# A nanobody against the C-terminal domain of GspB

The starting design was a 123-residue nanobody (VHH) modelled against a Pseudomonadota protein containing the C-terminal domain of the type II secretion protein GspB. Structures and binding outcomes here are all predictions, with no affinity measurements behind them.

Target: MRFSDLPVEVQVEIPKLQITVHAYSPVPKERLVGINDLLLREGGSVSPDLKLEQITPDGMVMTYKGYRFRRGVR

Starting nanobody: QVQLVESGGGLAQAGGSLRLSCAASGRTSSIDLIAWFRQPPGKEREFVAAGYWDSSVTYYADSVKGRFTISRDNAKNTVYLQMNSLKPEDTAVYYCAAQPKNRLIFSRSDDYWGQGTQVTVSS

Structure prediction before any mutation:
């Protein structure tokens, strides 16, 4: 499910995410995403309810309050 | 613990170059990732570049790719940021930060941070 497919009331709860770097690698430990003022590996949390589950070649998979969604790198 | 000291900031003209240094001391063997962040005037801190202590893997924000280069001198426990083709938009306080091994998040509260060095780029 894409971010835009989430219920509107869920979309408004998720803070604006500025992607500062998106680095995919076949080697999992080399994957890295910068979100706002954070750098995260797979499994890291942006906030208590928002988690970076997976870094993909074209974006990432996140979870928020039980909703699992994809977003791109903008 | 780990202490980080930045140096090399100053005034540059647009198109010019500066090299920042981040000297690490203390338990430096525990360091995994060293990163540069910057805080422009009146704006939130933003990621600039990062590199591993013991590999050649590096990362760059899109706004600095091709202009900035991170490197290291492990004998001196020092990481460098070579900044070329400087723009007024690069004006900021630059911070280095160190993340210990086995961390999933690099954040202000959980990792080691230097005091910052001012870079000012005039047009």
């Amino acid at each position: 499910m894409r971010f835009s497919d989430l219920p509107v009331e869920v979309q408004v709860e998720i803070p604006k995410l500025q992607i500062t770097v998106h680095a995919y690698s076949p080697v999992p430990k080399e994957r890295l995403v910068g979100i706002n003022d954070l750098l995260l590996r797979e499994g890291g949390s942006v906030s208590p309810d928002l988690k970076l589950e997976q870094i993909t070649p074209d974006g990432m998979v996140m979870t928020y309050k039980g909703y699992r969604f994809r977003r791109g790198v903008r | 613990q780990v202490q980080l000291v930045e140096s090399g900031g100053g005034l540059a003209q647009a198109g010019g170059s500066l090299r920042l240094s981040c000297a690490a001391s203390g338990r430096t063997s525990s360091i995994d990732l060293i990163a540069w962040f910057r805080q422009p005037p009146g704006k939130e801190r933003e990621f600039v570049a990062a590199g591993y202590w013991d590999s050649s893997v590096t990362y760059y924000a899109d706004s600095v790719k091709g202009r900035f280069t991170i490197s290291r001198d492990n004998a001196k426990n020092t990481v460098y940021l070579q900044m070329n083709s400087l723009k007024p938009e690069d004006t900021a306080v630059y911070y280095c930060a160190a993340q210990p091994k086995n961390r999933l998040i690099f954040s202000r509260s959980d990792d080691y941070w230097g005091q910052g060095t001012q870079v000012t780029v005039s047009s």

Numbering runs sequentially along each chain, without an antibody scheme.

The nanobody's CDR3 lay along a target strand, with backbone hydrogen bonds from Phe106 to target Leu39 and from Arg103 and Leu104 to target Arg41. Arg41 also formed a salt bridge with Asp32 of CDR1. Framework residues Phe37 and Phe47 covered target Leu39, while CDR2 reached target Lys29 and Glu30. All substitutions below were in the nanobody.

## CDR2 and the CDR3 strand

With p.Tyr59Arg in CDR2, the modelled interface deteriorated. Arginine kept the contacts with target Ala23 and Leu32 and the hydrogen bond to the Glu30 backbone, but no longer packed against Glu30. Nearby, the nanobody's Tyr52 let go of target Arg41. An aromatic ring probably suited this partly hydrophobic patch better than a flexible, charged chain.

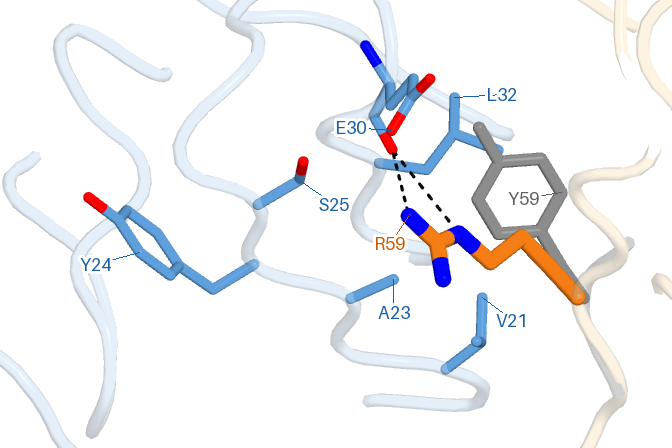
p.Tyr59Arg near target Ala23, Glu30 and Leu32, with the old side chain gray, the new one orange and target residues blue. Each close-up shows one of several predicted models, with close polar atoms joined by dashes; the text counts only contacts that most of the models share.

Combining p.Val57Arg in CDR2 with p.Phe106Met in CDR3 left the modelled interface essentially unchanged. Arg57 added a salt bridge to target Glu30, and Met106 held target Leu39 as phenylalanine had. An exposed salt bridge may gain little over hydration, although the two effects could also have cancelled.

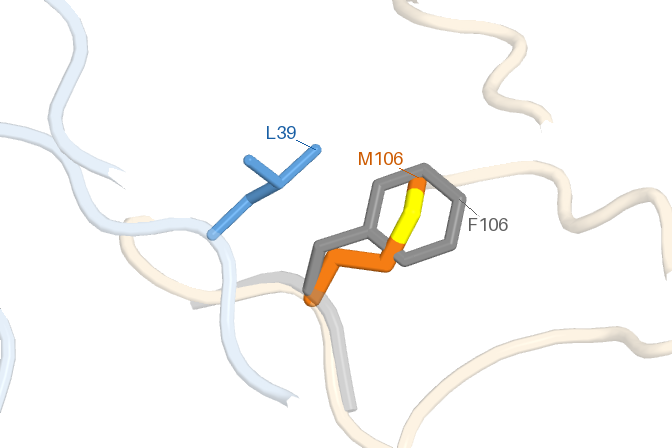
p.Phe106Met beside target Leu39.

The CDR3 pair p.Ile105Val and p.Phe106Leu improved the modelled interface and became the best design so far. Ile105 had rested on target Gly44 and Ser45, whereas the smaller valine reached Leu38, Leu40 and Gly44. Leu106 retained the backbone bond and packing with target Leu39. The new hydrophobic contacts plausibly outweighed Arg103's lost bond to target Arg41, but neither substitution was tested alone.

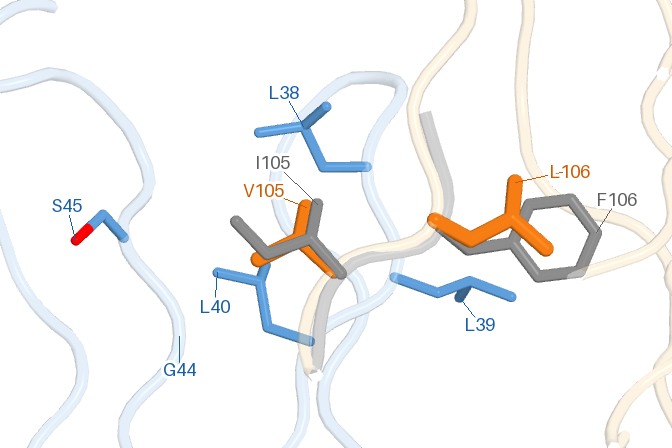
p.Ile105Val and p.Phe106Leu with target Leu38, Leu39, Leu40, Gly44 and Ser45.

Adding p.Ala50Tyr in CDR2 and p.Ser107Ile in CDR3 made the modelled interface deteriorate sharply. Ala50 had only grazed target Leu39. Tyrosine reached target Leu32, while the nanobody's Tyr59 lost both that residue and its bond to Glu30, which suggests crowding. Ile107 gave up serine's faint contact with target Leu38, and Val105 lost Leu38 too.

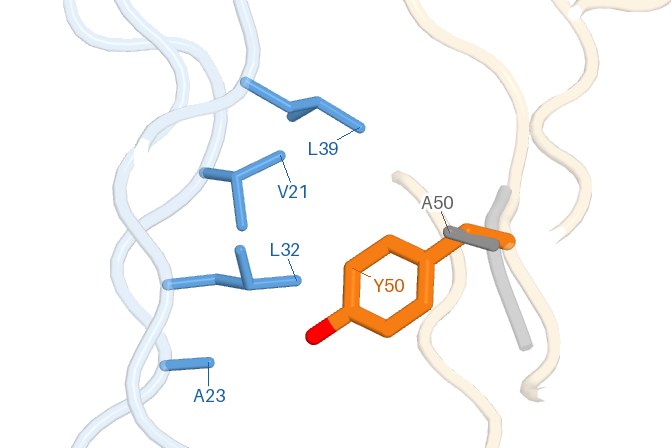
p.Ala50Tyr among target Val21, Ala23, Leu32 and Leu39.

## The surface around target Arg41

The modelled interface also deteriorated greatly with p.Leu33Trp in CDR1 and p.Leu104Trp in CDR3. Leu33 had sat at the fringe of target Leu39 and Arg41, and Leu104 had lain over Gly43 and Gly44. Two tryptophans may have been too bulky, but the variant could not be placed reliably, so its contacts offered no explanation.

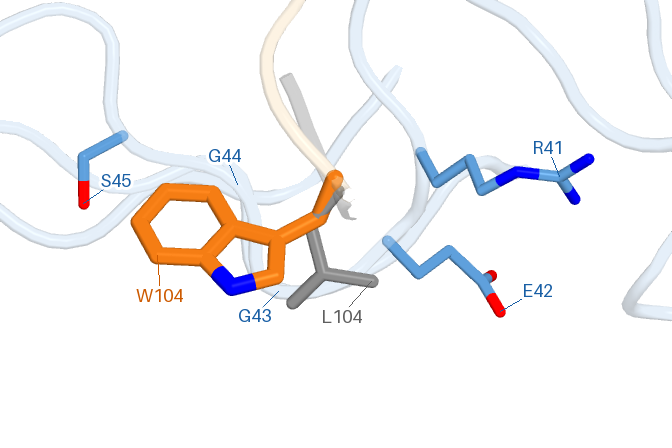
p.Leu104Trp by the target stretch from Arg41 to Ser45.

Next came p.Leu33Met with p.Tyr52Leu in CDR2, which improved the modelled interface and was carried forward. Methionine settled against target Leu32 and Leu39, perhaps because its unbranched chain could reach further. Leu52 surrendered tyrosine's hydrogen bonds to target Arg41 and the Lys29 backbone, so those bonds appeared dispensable in this combination.

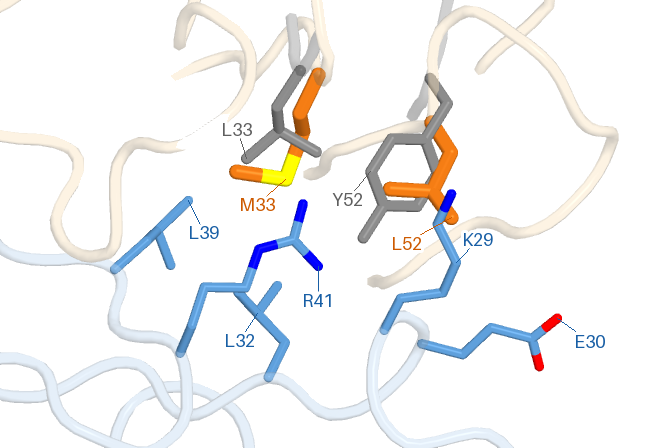
p.Tyr52Leu and p.Leu33Met with target Lys29, Glu30, Leu32, Leu39 and Arg41.

A large deterioration of the modelled interface followed p.Leu104Ile with p.Leu106Pro. The backbone bonds from these positions to target Arg41 and Leu39 disappeared. Ile104 had no lasting contact, Pro106 moved to target Ser45, and Val105 left target Leu38 and Leu40. Proline lacks an amide hydrogen and restricts the backbone, making it a likely, though unisolated, cause of the slip.

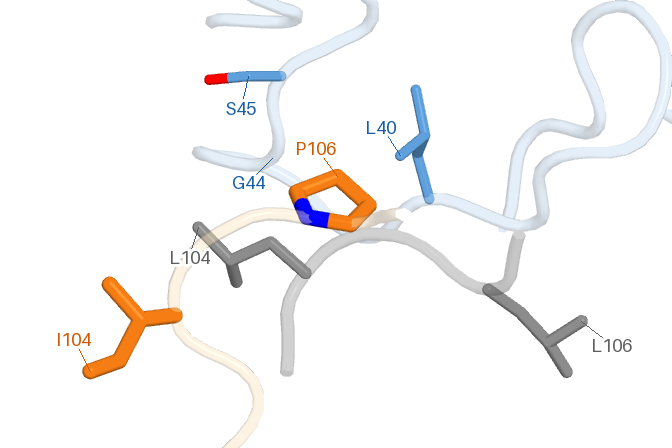
p.Leu106Pro and p.Leu104Ile near target Leu40, Gly44 and Ser45, with the old binder overlaid on the new pose.

On its own, p.Gln99Leu in CDR3 improved the modelled interface and joined the best design so far. Both side chains merely brushed target Arg41, and Met33 lost its packing with target Leu39, so the contacts did not explain the gain.

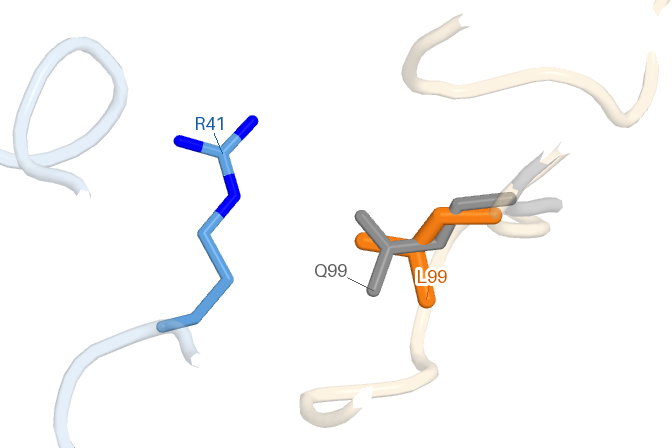
p.Gln99Leu beside target Arg41.

## Loop margins and the interface centre

The modelled interface held level with p.Ser56Gly in CDR2 and p.Asn102Gly in CDR3. Neither position engaged the target consistently before or after, although Leu52 gained contact with target Glu30.

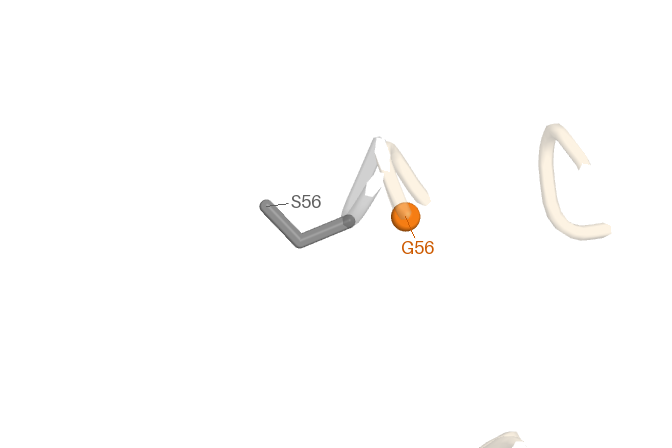
p.Ser56Gly, with no target residue close enough to draw.

When p.Asp32Asn was paired with p.Arg108Thr in CDR3, the modelled interface deteriorated. Asparagine still hydrogen-bonded to target Arg41 but, being neutral, could not form the salt bridge. Position 108 stayed at the edge of target Asp37. Losing charge complementarity at either site could have contributed.

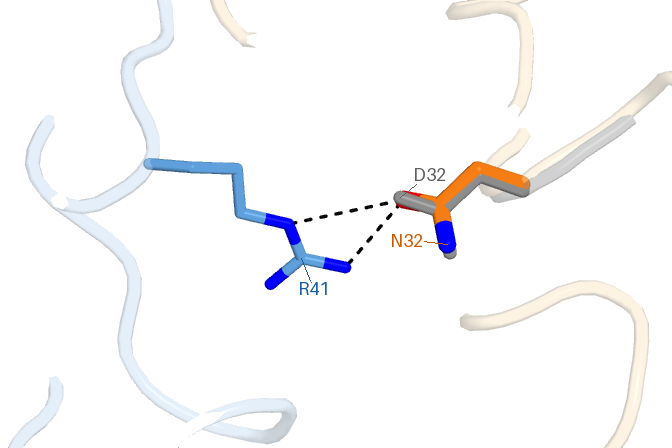
p.Asp32Asn facing target Arg41.

Introducing p.Val105Leu and restoring phenylalanine through p.Leu106Phe caused the modelled interface to deteriorate markedly. Leu105 still met target Leu38 and Leu40 but lost Gly44, and neighbouring Leu104 stopped packing against target Arg41 and Gly44. Phe106 kept its hold on target Leu39. The larger pair may have kept the loop from lying flat.

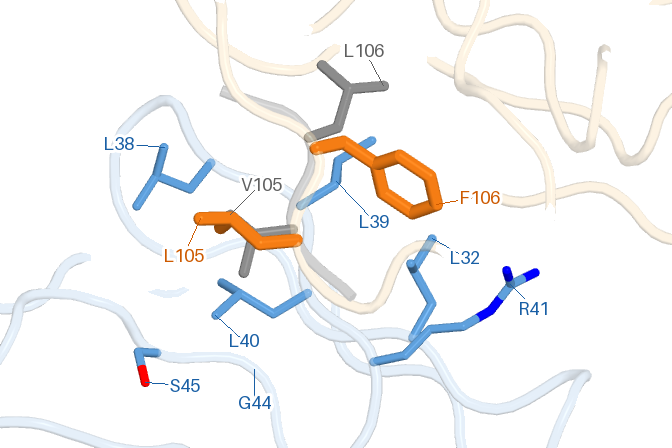
p.Val105Leu and p.Leu106Phe with target Leu32, Leu38 to Arg41, Gly44 and Ser45.

Tested alone, p.Asn102Gly made no appreciable difference to the modelled interface, consistent with a position that stayed clear of the target.

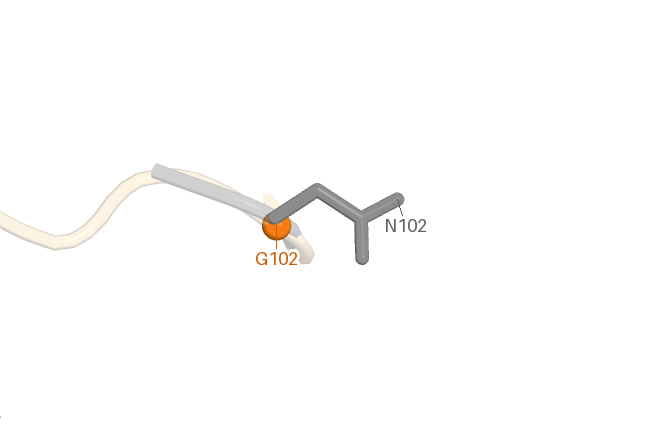
p.Asn102Gly, with no target residue within drawing range.

The combination of p.Tyr59Lys and p.Leu104Tyr brought a steep deterioration of the modelled interface. Lysine retained only target Ala23, losing Leu32 and the bond to the Glu30 backbone. Tyr104 kept the backbone bond to target Arg41 but missed Gly44, so both sites lost contact.

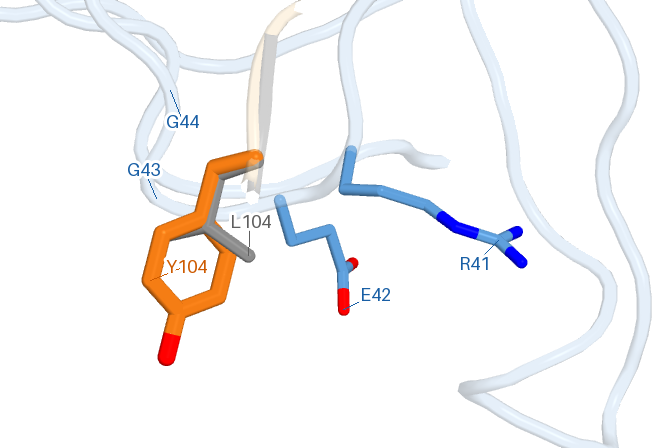
p.Leu104Tyr against target Arg41, Glu42, Gly43 and Gly44.

The single substitution p.Leu106Asn was enough to make the modelled interface deteriorate severely. Asparagine left target Leu39 altogether, and Leu104 lost its backbone bond to target Arg41. The nanobody shifted, bringing framework Phe37 and Arg45 to target Asp37. Since asparagine can make the same backbone bonds as leucine, the strand pairing seemed to depend on a hydrophobic side chain here.

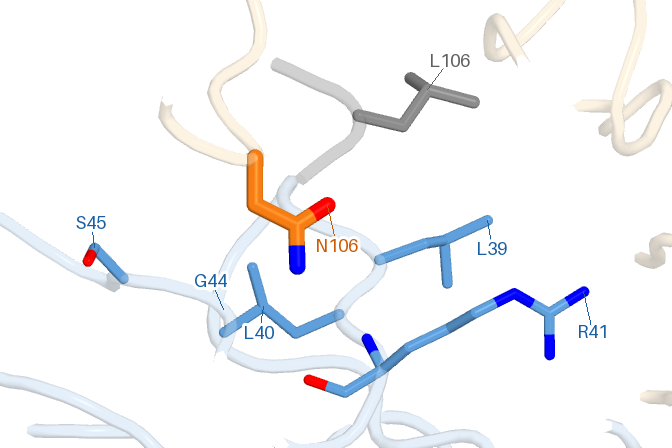
p.Leu106Asn near target Leu39, Leu40, Arg41, Gly44 and Ser45, with the old binder overlaid on the new pose.

With p.Ser56Gly and the CDR3 substitution p.Asp111Gly, the modelled interface improved, and this became the best design so far. Neither position had a persistent target contact. Leu52 gained target Glu30, but it had also done so in the earlier Gly56 variant without benefit. That points tentatively to position 111, for reasons the contacts did not reveal.

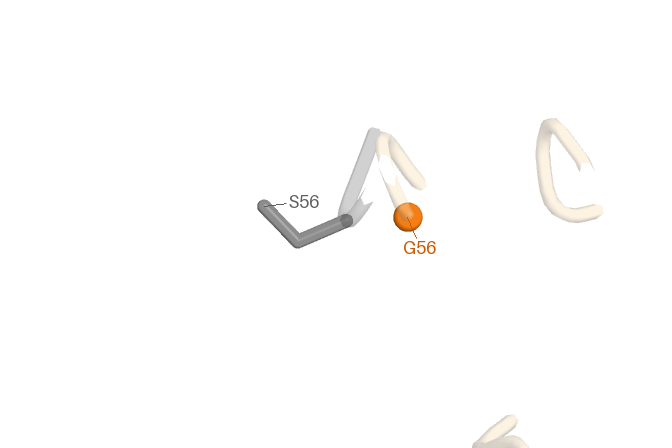
p.Ser56Gly, with no target residue near enough to show.

## The CDR3 strand and its flanks

Pairing p.Tyr59Lys with p.Leu104Phe led the modelled interface to deteriorate. Lys59 again lost target Leu32 and the Glu30 backbone bond, and the ring at 104 again missed target Gly44. Met33 traded target Leu32 and Arg41 for Leu39. Both new side chains seemed to fit less closely, though their effects could not be separated.

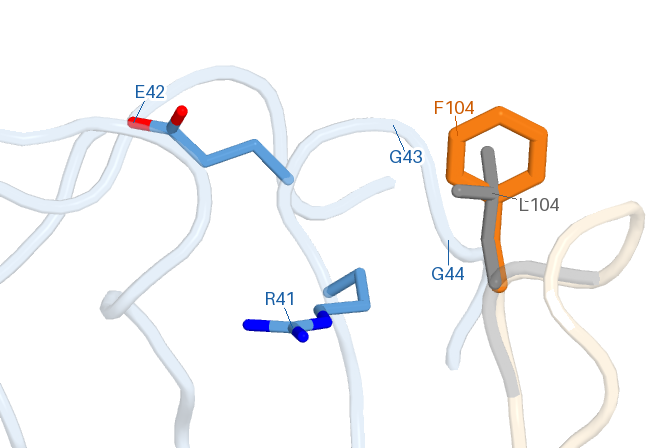
p.Leu104Phe alongside target Arg41 to Gly44.

The modelled interface deteriorated under p.Asp32Ser with p.Val105Ile. The short, neutral serine hardly reached target Arg41, and the salt bridge was gone. Isoleucine returned to target Gly44 and Ser45, abandoning Leu38 and Leu40, which suggested that one extra carbon altered how this position sat.

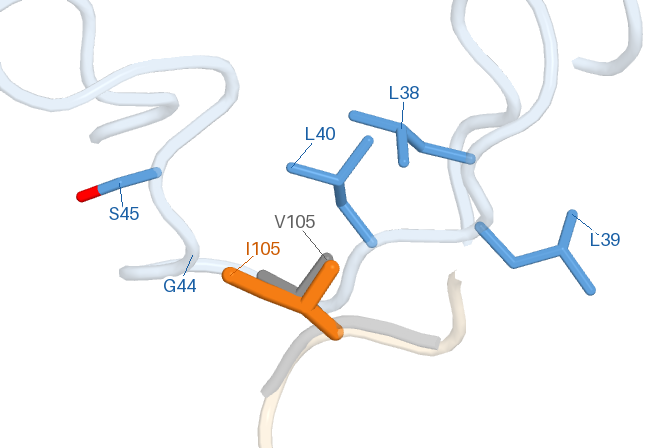
p.Val105Ile with target Leu38, Leu39, Leu40, Gly44 and Ser45.

For p.Leu99Asp with p.Leu104Ile, the deterioration of the modelled interface was large. Asp99 stayed at the margin of target Arg41 without forming a salt bridge, and Ile104 kept leucine's contacts. Elsewhere, Met33 lost target Arg41 and Val105 lost target Leu38. An unpaired charge or branching near the backbone may have unsettled the loop, but these modest contact changes explained little.

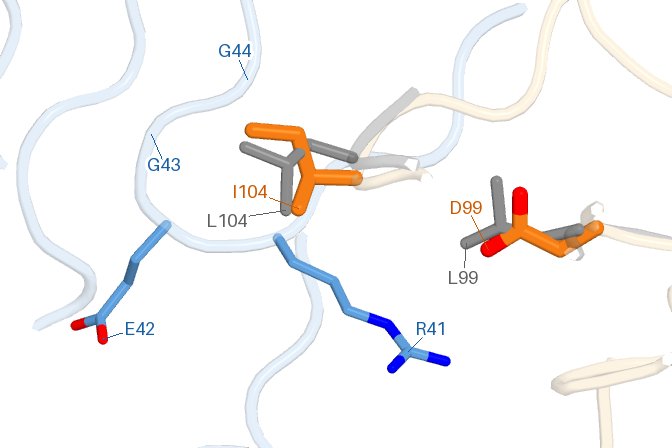
p.Leu104Ile and p.Leu99Asp near target Arg41, Glu42, Gly43 and Gly44.

## The resulting design

The best design overall carried p.Leu33Met, p.Tyr52Leu, p.Ser56Gly, p.Gln99Leu, p.Ile105Val, p.Phe106Leu and p.Asp111Gly. Its interface was confidently modelled and greatly improved over the start.

Final nanobody: QVQLVESGGGLAQAGGSLRLSCAASGRTSSIDMIAWFRQPPGKEREFVAAGLWDSGVTYYADSVKGRFTISRDNAKNTVYLQMNSLKPEDTAVYYCAALPKNRLVLSRSDGYWGQGTQVTVSS

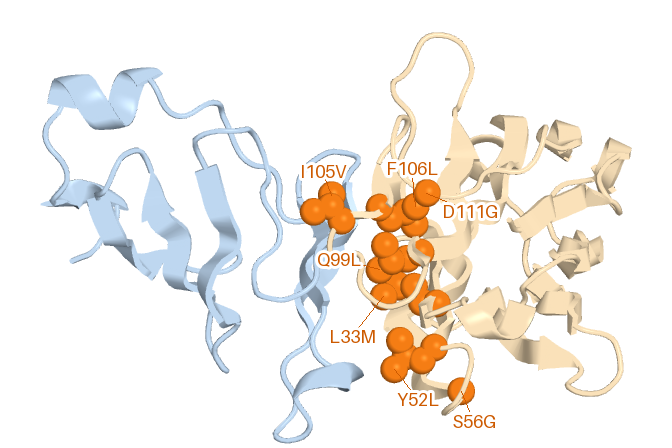
The final complex, with the target pale blue, the nanobody pale orange and side chains that differ from the start as orange spheres.

## What this target wants

The predictions favored a CDR3 paired backbone to backbone with target Leu39 and Arg41, carrying modestly sized hydrophobic side chains. These were leucine at 104 over target Gly43 and Gly44, valine at 105 against Leu38 and Leu40, and leucine at 106 on Leu39.

Around that strand, the preferred design had Asp32 opposite target Arg41, Met33 against target Leu32 and Arg41, and Tyr59 across target Ala23 and Leu32, bonded to the Glu30 backbone. Framework Phe37 and Phe47, never varied, covered target Leu39. Leu99 and the Gly56 and Gly111 pair helped without a clear explanation.

The clearest things to avoid were asparagine at 106 and arginine at 59. Proline at 106, lysine at 59, a neutral residue at 32, aspartate at 99, aromatics or isoleucine at 104, and extra bulk at 50 or 105 were also disfavored in the models, though only in combination with other substitutions.